Changing a minibinder against a Reelin domain-containing protein

The binder covers a surface of strands and loops on its target, a Reelin domain-containing protein from Gammaproteobacteria. The strands present tyrosines, a lysine and a mix of aliphatic and polar side chains, while the serine-rich loops include a proline and a phenylalanine. The binder has 66 residues and three helices.

Target sequence: MKIKLLSMLFVFISFYSNAAAPTCSSQHGGYCSYSGSVKSIYVNKGGSILMYFDQAMSPSEPGKANMNVTQFSAGIINISDNPEFAKMFYSTALAAQSTGRNITIQMRGSQSGYPVIDRIWLSSK

Starting binder sequence: DEDEEVVEAALQYFKEQIRKKRENGDDDDDEEEEQDLFFAGMDFAYLLKRNPEYAEESLRRLREFL

Structure prediction before any mutation:
Amino acid sequence: MKIKLLSMLFVFISFYSNAAAPTCSSQHGGYCSYSGSVKSIYVNKGGSILMYFDQAMSPSEPGKANMNVTQFSAGIINISDNPEFAKMFYSTALAAQSTGRNITIQMRGSQSGYPVIDRIWLSSK
Amino acid sequence: DEDEEVVEAALQYFKEQIRKKRENGDDDDDEEEEQDLFFAGMDFAYLLKRNPEYAEESLRRLREFL
Repeated sequence: MKIKLLSMLFVFISFYSNAAAPTCSSQHGGYCSYSGSVKSIYVNKGGSILMYFDQAMSPSEPGKANMNVTQFSAGIINISDNPEFAKMFYSTALAAQSTGRNITIQMRGSQSGYPVIDRIWLSSK
Repeated sequence: DEDEEVVEAALQYFKEQIRKKRENGDDDDDEEEEQDLFFAGMDFAYLLKRNPEYAEESLRRLREFL
């Protein structure tokens, strides 16, 4: 009887997946998407925001979107390009981080070797 | 602590690359290039800790632009 209970525990473990890394596609003109936690947020006086992924993007992904990416750990926003979006992004990302909710972002193009973030939303779960 | 030490070492490596480039090349866009190299160092340190195979590819791609 106790042996059957242990076997059921092993079955539940097999569904655990931690695949929170960006993936990229040639669709819609080429983009990358990340759905996962906000691991960390970096902001500097020079006007850059970096948002780090749970797991780095595979180097094989950016080429699928024709994106010239050399740094795989984060996405970037240049605040001066769209200050209103940068503020909305930061608020959404910080809220997700502080509540433990996942976000989804999309990224297009590259800047400073990072994929450029142009969309964010909170995940329902 | 270990992550900070790795980041610092990577930053020193990339600062040295900037210095060598200045000795052998033109001195234009230094502030922009230094910021880009700083970002590359941060990313390299992160990758080296978690995904060393990605760090190698990142460095290979960066060498094509340096």

All structures and binding effects described here are computed, not measured. Each variant is made from the working design, the best so far, and compared with it. Changes are always in the binder and carry forward only where stated.

1. What does R61M do? In helix 3, binder R61 hydrogen-bonds to the backbone of target P59 and V69 and rests against P59, T70 and F72. Prediction: The variant is expected to bind more weakly. It has no reliable modelled position, but methionine cannot donate arginine's hydrogen bonds, which may explain the loss.

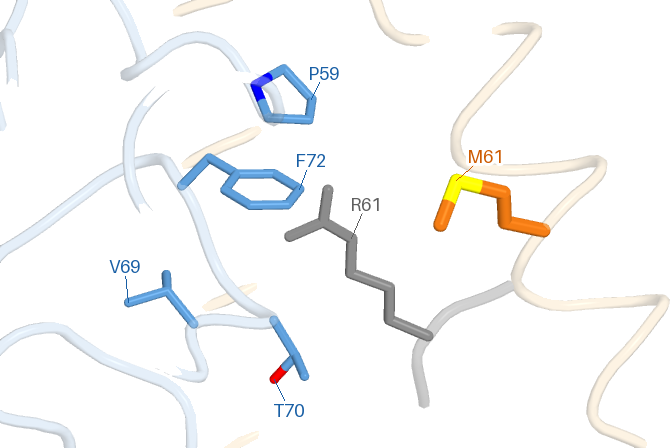
R61M overlaid on the earlier pose, with the old side chain gray, the new one orange, and target P59, V69, T70 and F72 blue. Dashes in these pictures mark polar contacts in a single prediction; the description keeps to bonds found in a majority of the models.

2. What follows from F38M, F39D and A40M in helix 2? Binder F39 lies against target Y42, S48, L50, S112 and Y114, while its neighbours F38 and A40 graze target Y42 and Q71, respectively. Prediction: Together they give a predicted loss. The new contacts are uncertain. Placing a charge against aromatic and aliphatic groups is plausibly costly, though no change is isolated.

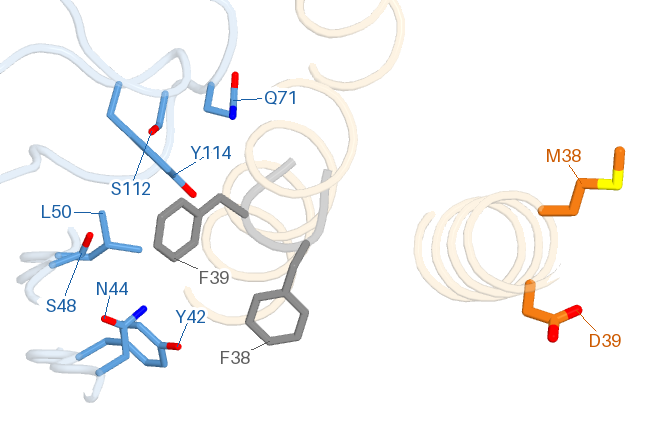
F39D and F38M overlaid on the earlier pose, near target Y42, L50, S112 and Y114.

3. How does R50E fare? Binder R50 hydrogen-bonds to the backbone of target D54 but sits near the like charge of target K39. Prediction: This variant is predicted to bind more tightly and becomes the working design. E50 forms a salt bridge with K39, and binder Y46 gains a hydrogen bond to the same lysine. Turning repulsion into attraction probably outweighs the lost bonds, including one from binder F39's backbone to target Y114.

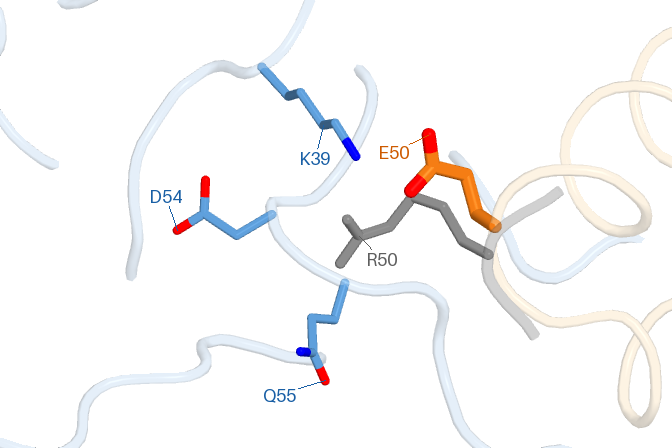
R50E with target K39, D54 and Q55.

4. What about V6R, at a helix 1 position with no lasting target contact? Prediction: Weaker binding is predicted. The variant cannot be placed with confidence, and the contacts do not explain the result.

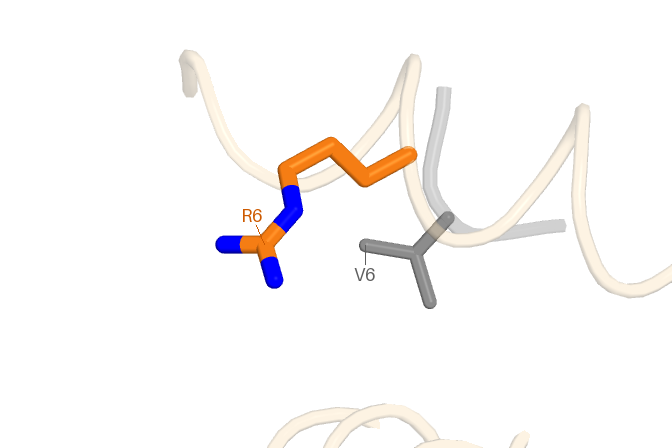
V6R overlaid on the earlier pose, with no target residue near enough to draw.

5. What do F39L, D43E and R61K do together? Binder F39 covers the patch around target Y42 and L50, and binder R61 bonds to the backbone of target P59 and V69. Binder D43 touches target Q71 and Y114 and hydrogen-bonds to F72 and S73. Prediction: The result is a large predicted loss, with no dependable pose. Each change preserves charge or hydrophobic character, so shape or reach may matter, but their effects cannot be separated.

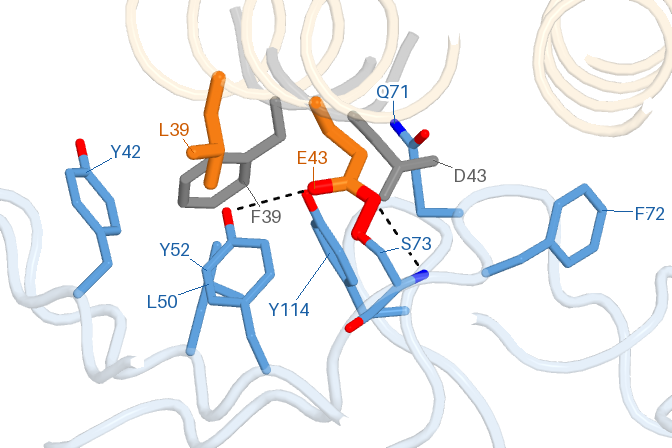
D43E and F39L with target Y42, L50, Q71, F72, S73 and Y114.

6. What happens with D28E, Q35I and Y46K? Binder D28, in a loop, has no steady partner on the target. Binder Q35 hydrogen-bonds to target N44 and S48, and binder Y46 bonds to target K39 while resting on Y52 and S73. Prediction: The variant is predicted to bind much more weakly. Its placement is unresolved. Isoleucine lacks glutamine's amide, and lysine could repel target K39, so either might contribute.

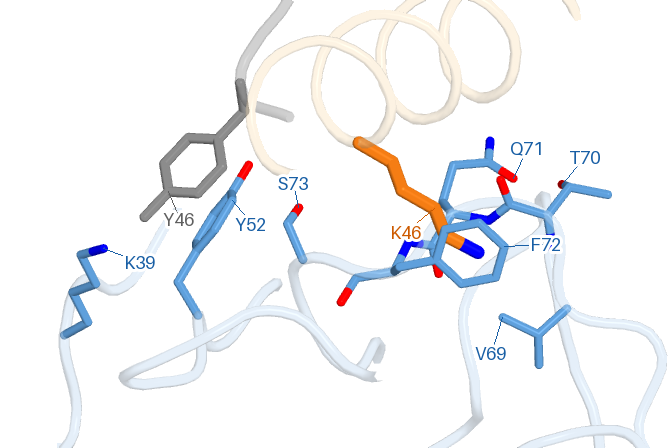
Y46K overlaid on the earlier pose, near target K39, Y52 and S73.

7. What does Y46F do, keeping the ring that meets target Y52 and S73 and removing the hydroxyl that bonds to K39? Prediction: A loss is predicted. No trustworthy pose emerges, but the result suggests that the hydroxyl contributes beyond the ring's packing.

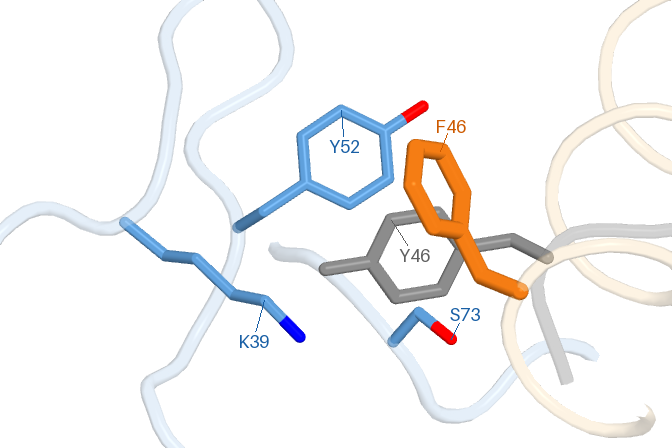
Y46F with target K39, Y52 and S73.

8. What follows from V6R, D43E and S58A? Binder V6 has no lasting target contact, D43 hydrogen-bonds to target F72 and S73, and binder S58 bonds to the backbone of target T70 and touches F72. Prediction: This is a predicted gain, and all three changes enter the working design. The binder shifts, with R6 lying against target A56, P59 and F72 and bonding to the M57 backbone. E43 retains aspartate's bonds and adds one to target Y114, while A58 has no steady contact. Binder E2 now meets target S58, and binder Y13 meets target T70, although binder Q35, L47 and Y54 give up contacts. Since V6R alone was a predicted loss, its value probably depends on the accompanying changes and the new pose.

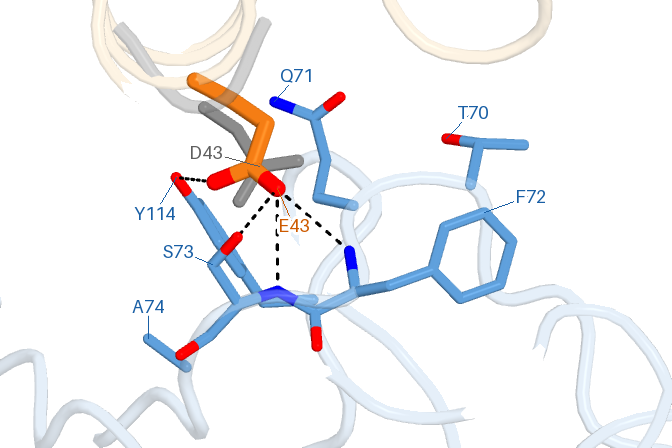
D43E with target T70, Q71, F72, S73, A74 and Y114.

9. How does the reversal E43D fare? Binder E43 hydrogen-bonds to the backbone of target F72 and S73 and the side chains of S73 and Y114. Prediction: Much weaker binding is predicted. The new contacts are unknown, but aspartate has the same charge and is one methylene shorter, suggesting that the shifted pose needs glutamate's reach.

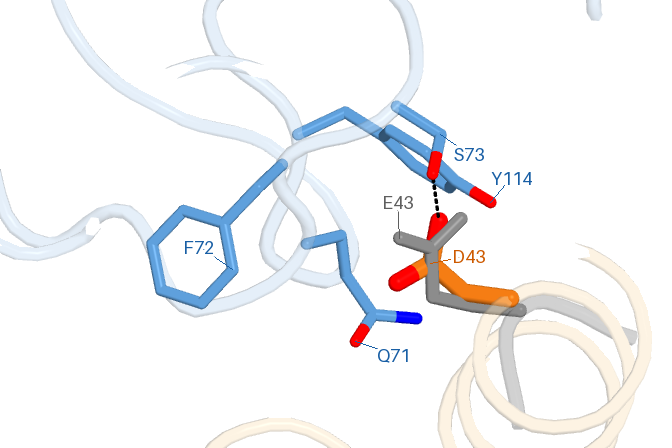
E43D with target Q71, F72, S73 and Y114.

10. What about R6V, F14L and E43D? Binder R6 lies on target A56, P59 and F72, binder F14 makes no regular contact, and binder E43 bonds to target F72, S73 and Y114. Prediction: A large predicted loss follows, without a settled pose. E43D alone has a similar outcome, so this says little about the other changes.

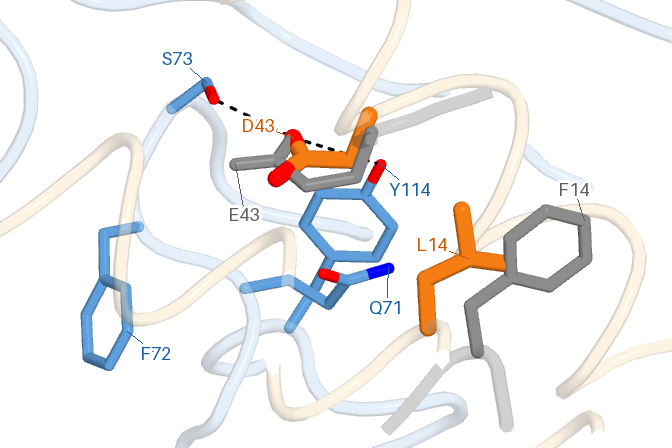
E43D and F14L with target Q71, F72, S73 and Y114.

11. What does E43Y do where the glutamate bonds to target F72, S73 and Y114? Prediction: The tyrosine variant is predicted to bind far more weakly. Its position is uncertain, but a bulky ring with one hydroxyl probably cannot reproduce the carboxylate's hydrogen bonds.

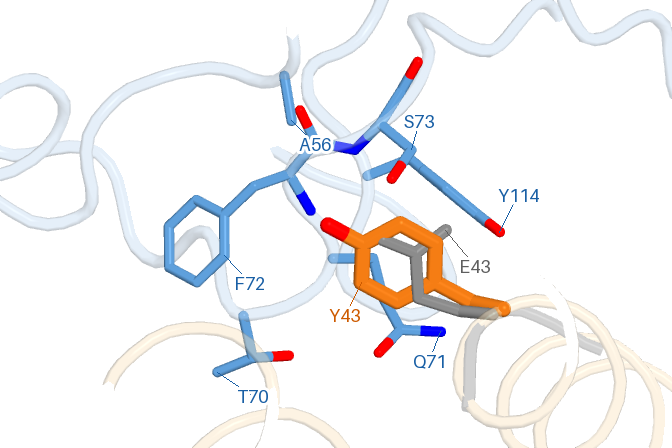
E43Y overlaid on the earlier pose, near target Q71, F72, S73 and Y114.

12. What happens with R6D? Binder R6 rests on target A56, P59 and F72 and bonds to the M57 backbone. Prediction: The predicted loss is large, and no clear pose results. Aspartate likely lacks the length to cover this patch, and it cannot donate a hydrogen bond to a backbone carbonyl.

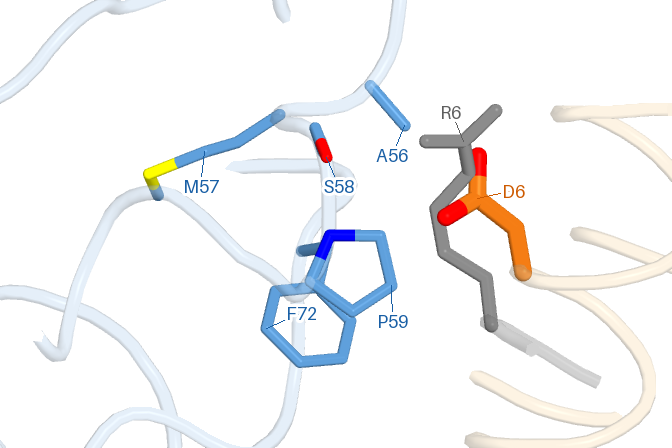
R6D with target A56, M57, S58, P59 and F72.

13. How does Y46H fare, given that the tyrosine bonds to target K39 and touches Y52 and S73? Prediction: It is predicted to bind more weakly. H46 keeps only the contact with target Y52, and binder E2 stops packing against target S58. The smaller ring probably cannot reach K39, which agrees with the Y46F result.

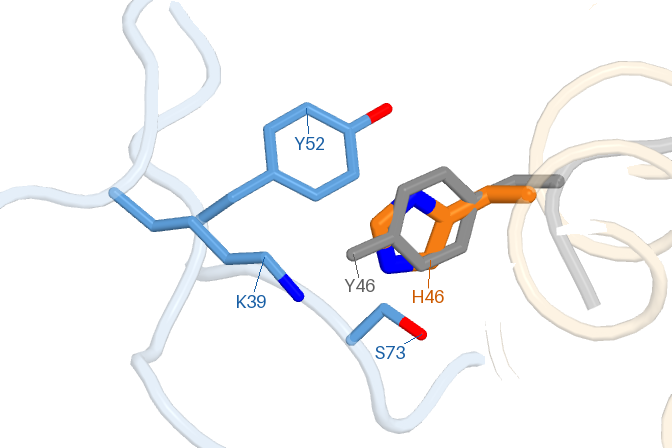
Y46H with target K39, Y52 and S73.

14. What do E2D, A9Y and E43D do together? Binder E2 bonds to target S58 and touches P59, binder A9 brushes target T70 and F72, and binder E43 bonds to target F72, S73 and Y114. Prediction: They bring a large predicted loss and leave the pose undetermined. Shortening E43 could account for this alone, so the effects at positions 2 and 9 remain open.

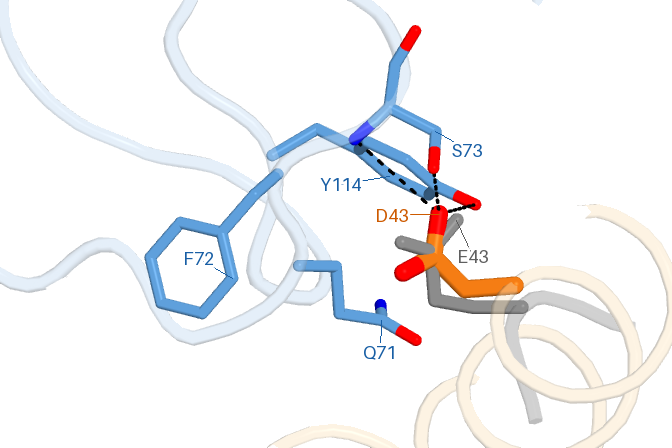
E43D with target Q71, F72, S73 and Y114.

15. What follows from E2R, R6M and L47K? Binder E2 and R6 hydrogen-bond to target S58 and M57, respectively, and both touch P59. Binder L47 only skims target S73. Prediction: Binding is predicted to be much weaker. No reliable placement is found. Lost hydrogen bonds from helix 1 are a possible cause, but no change can be singled out.

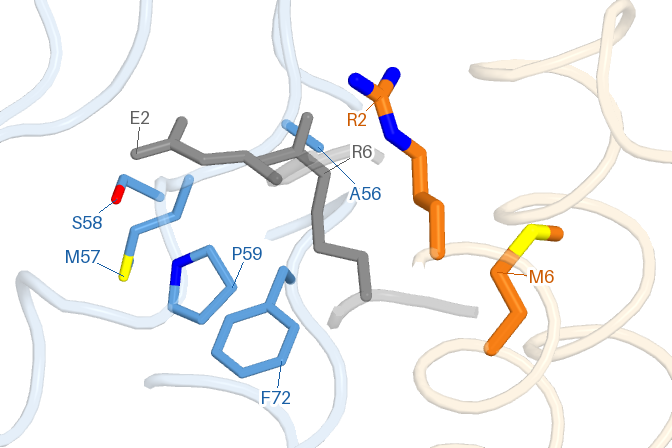
R6M and E2R overlaid on the earlier pose, near target A56, M57, S58, P59 and F72.

16. What about E43W, at the glutamate that contacts target Q71, F72, S73 and Y114? Prediction: A large loss is predicted. The new contacts are unresolved, but tryptophan probably fits poorly, being bulky and lacking the oxygens that accept hydrogen bonds here.

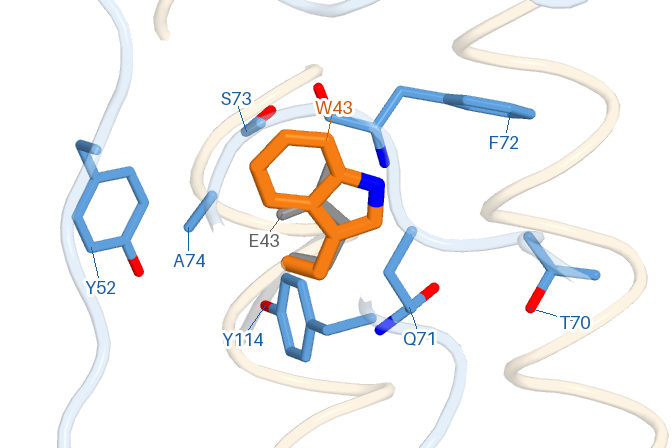
E43W overlaid on the earlier pose, near target Q71, F72, S73 and Y114.

17. What does F39L do alone? Binder F39 now lies against target Y42, S48, L50, I76, S112 and Y114, and its backbone bonds to target Q71. Prediction: The variant is predicted to bind much more tightly and becomes the working design. L39 touches only target S112. However, binder Y13 gains a hydrogen bond to the backbone of target G113, and binder Q35 regains its bond to target N44 and meets G46. The smaller hydrophobic side chain may let these residues settle closer, without the charge that F39D introduced. F39L was also part of the large predicted loss in variant 5, where R61K or the different background may have been responsible.

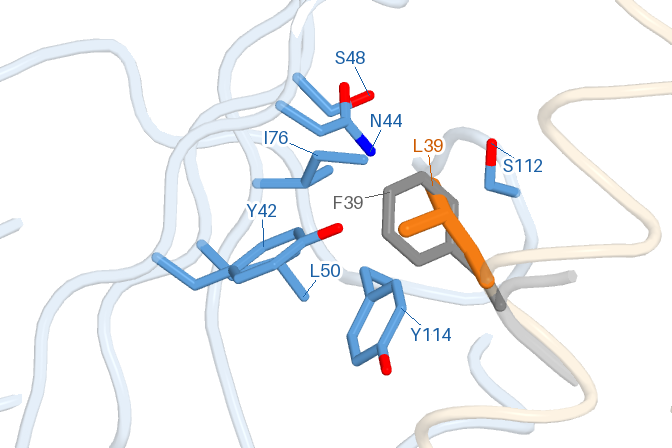
F39L with target Y42, N44, S48, L50, I76, S112 and Y114.

The best design overall is variant 17, which carries V6R, F39L, D43E, R50E and S58A. It is predicted to bind much more tightly than the start, and its interface is modelled with confidence.

Final binder sequence: DEDEERVEAALQYFKEQIRKKRENGDDDDDEEEEQDLFLAGMEFAYLLKENPEYAEEALRRLREFL

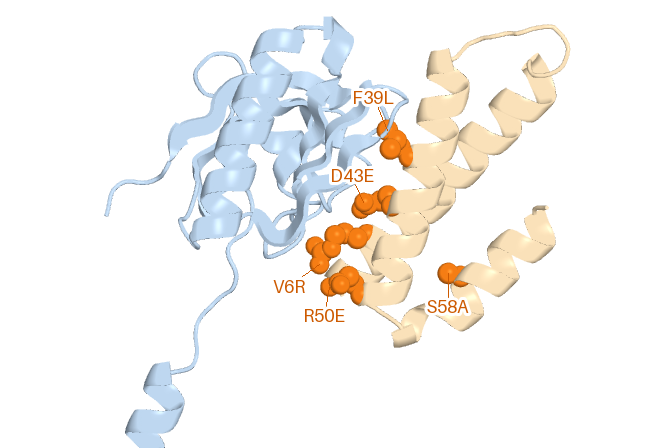
The final complex, with the target pale blue, the binder pale orange and side chains that differ from the start as orange spheres.

The predictions favor a binder that matches this target's polar groups along helix 2. Glutamate at binder position 43 bonds to target F72, S73 and Y114, while glutamate at 50 and tyrosine at 46 share target K39. At binder position 39, leucine is preferred to phenylalanine in the final setting, despite touching less of the target. Binder Q35, D36 and M42 meet target N44, S112 and Y42, respectively, though none is tested alone.

On helix 1, the predictions favor a long hydrogen-bond donor, arginine, at position 6 when it comes with E43 and A58. Binder E2 and Y13 add contacts with the target's loops. Binder R61 is preferred to methionine in the starting pose, but is not among the final design's main contacts.

The predictions argue against a positive charge near target K39, removing the hydroxyl at binder position 46, and aspartate at 6 or, less certainly, at 39. Once the binder sits in its shifted pose, they strongly disfavor shortening E43 or replacing it with a large aromatic side chain.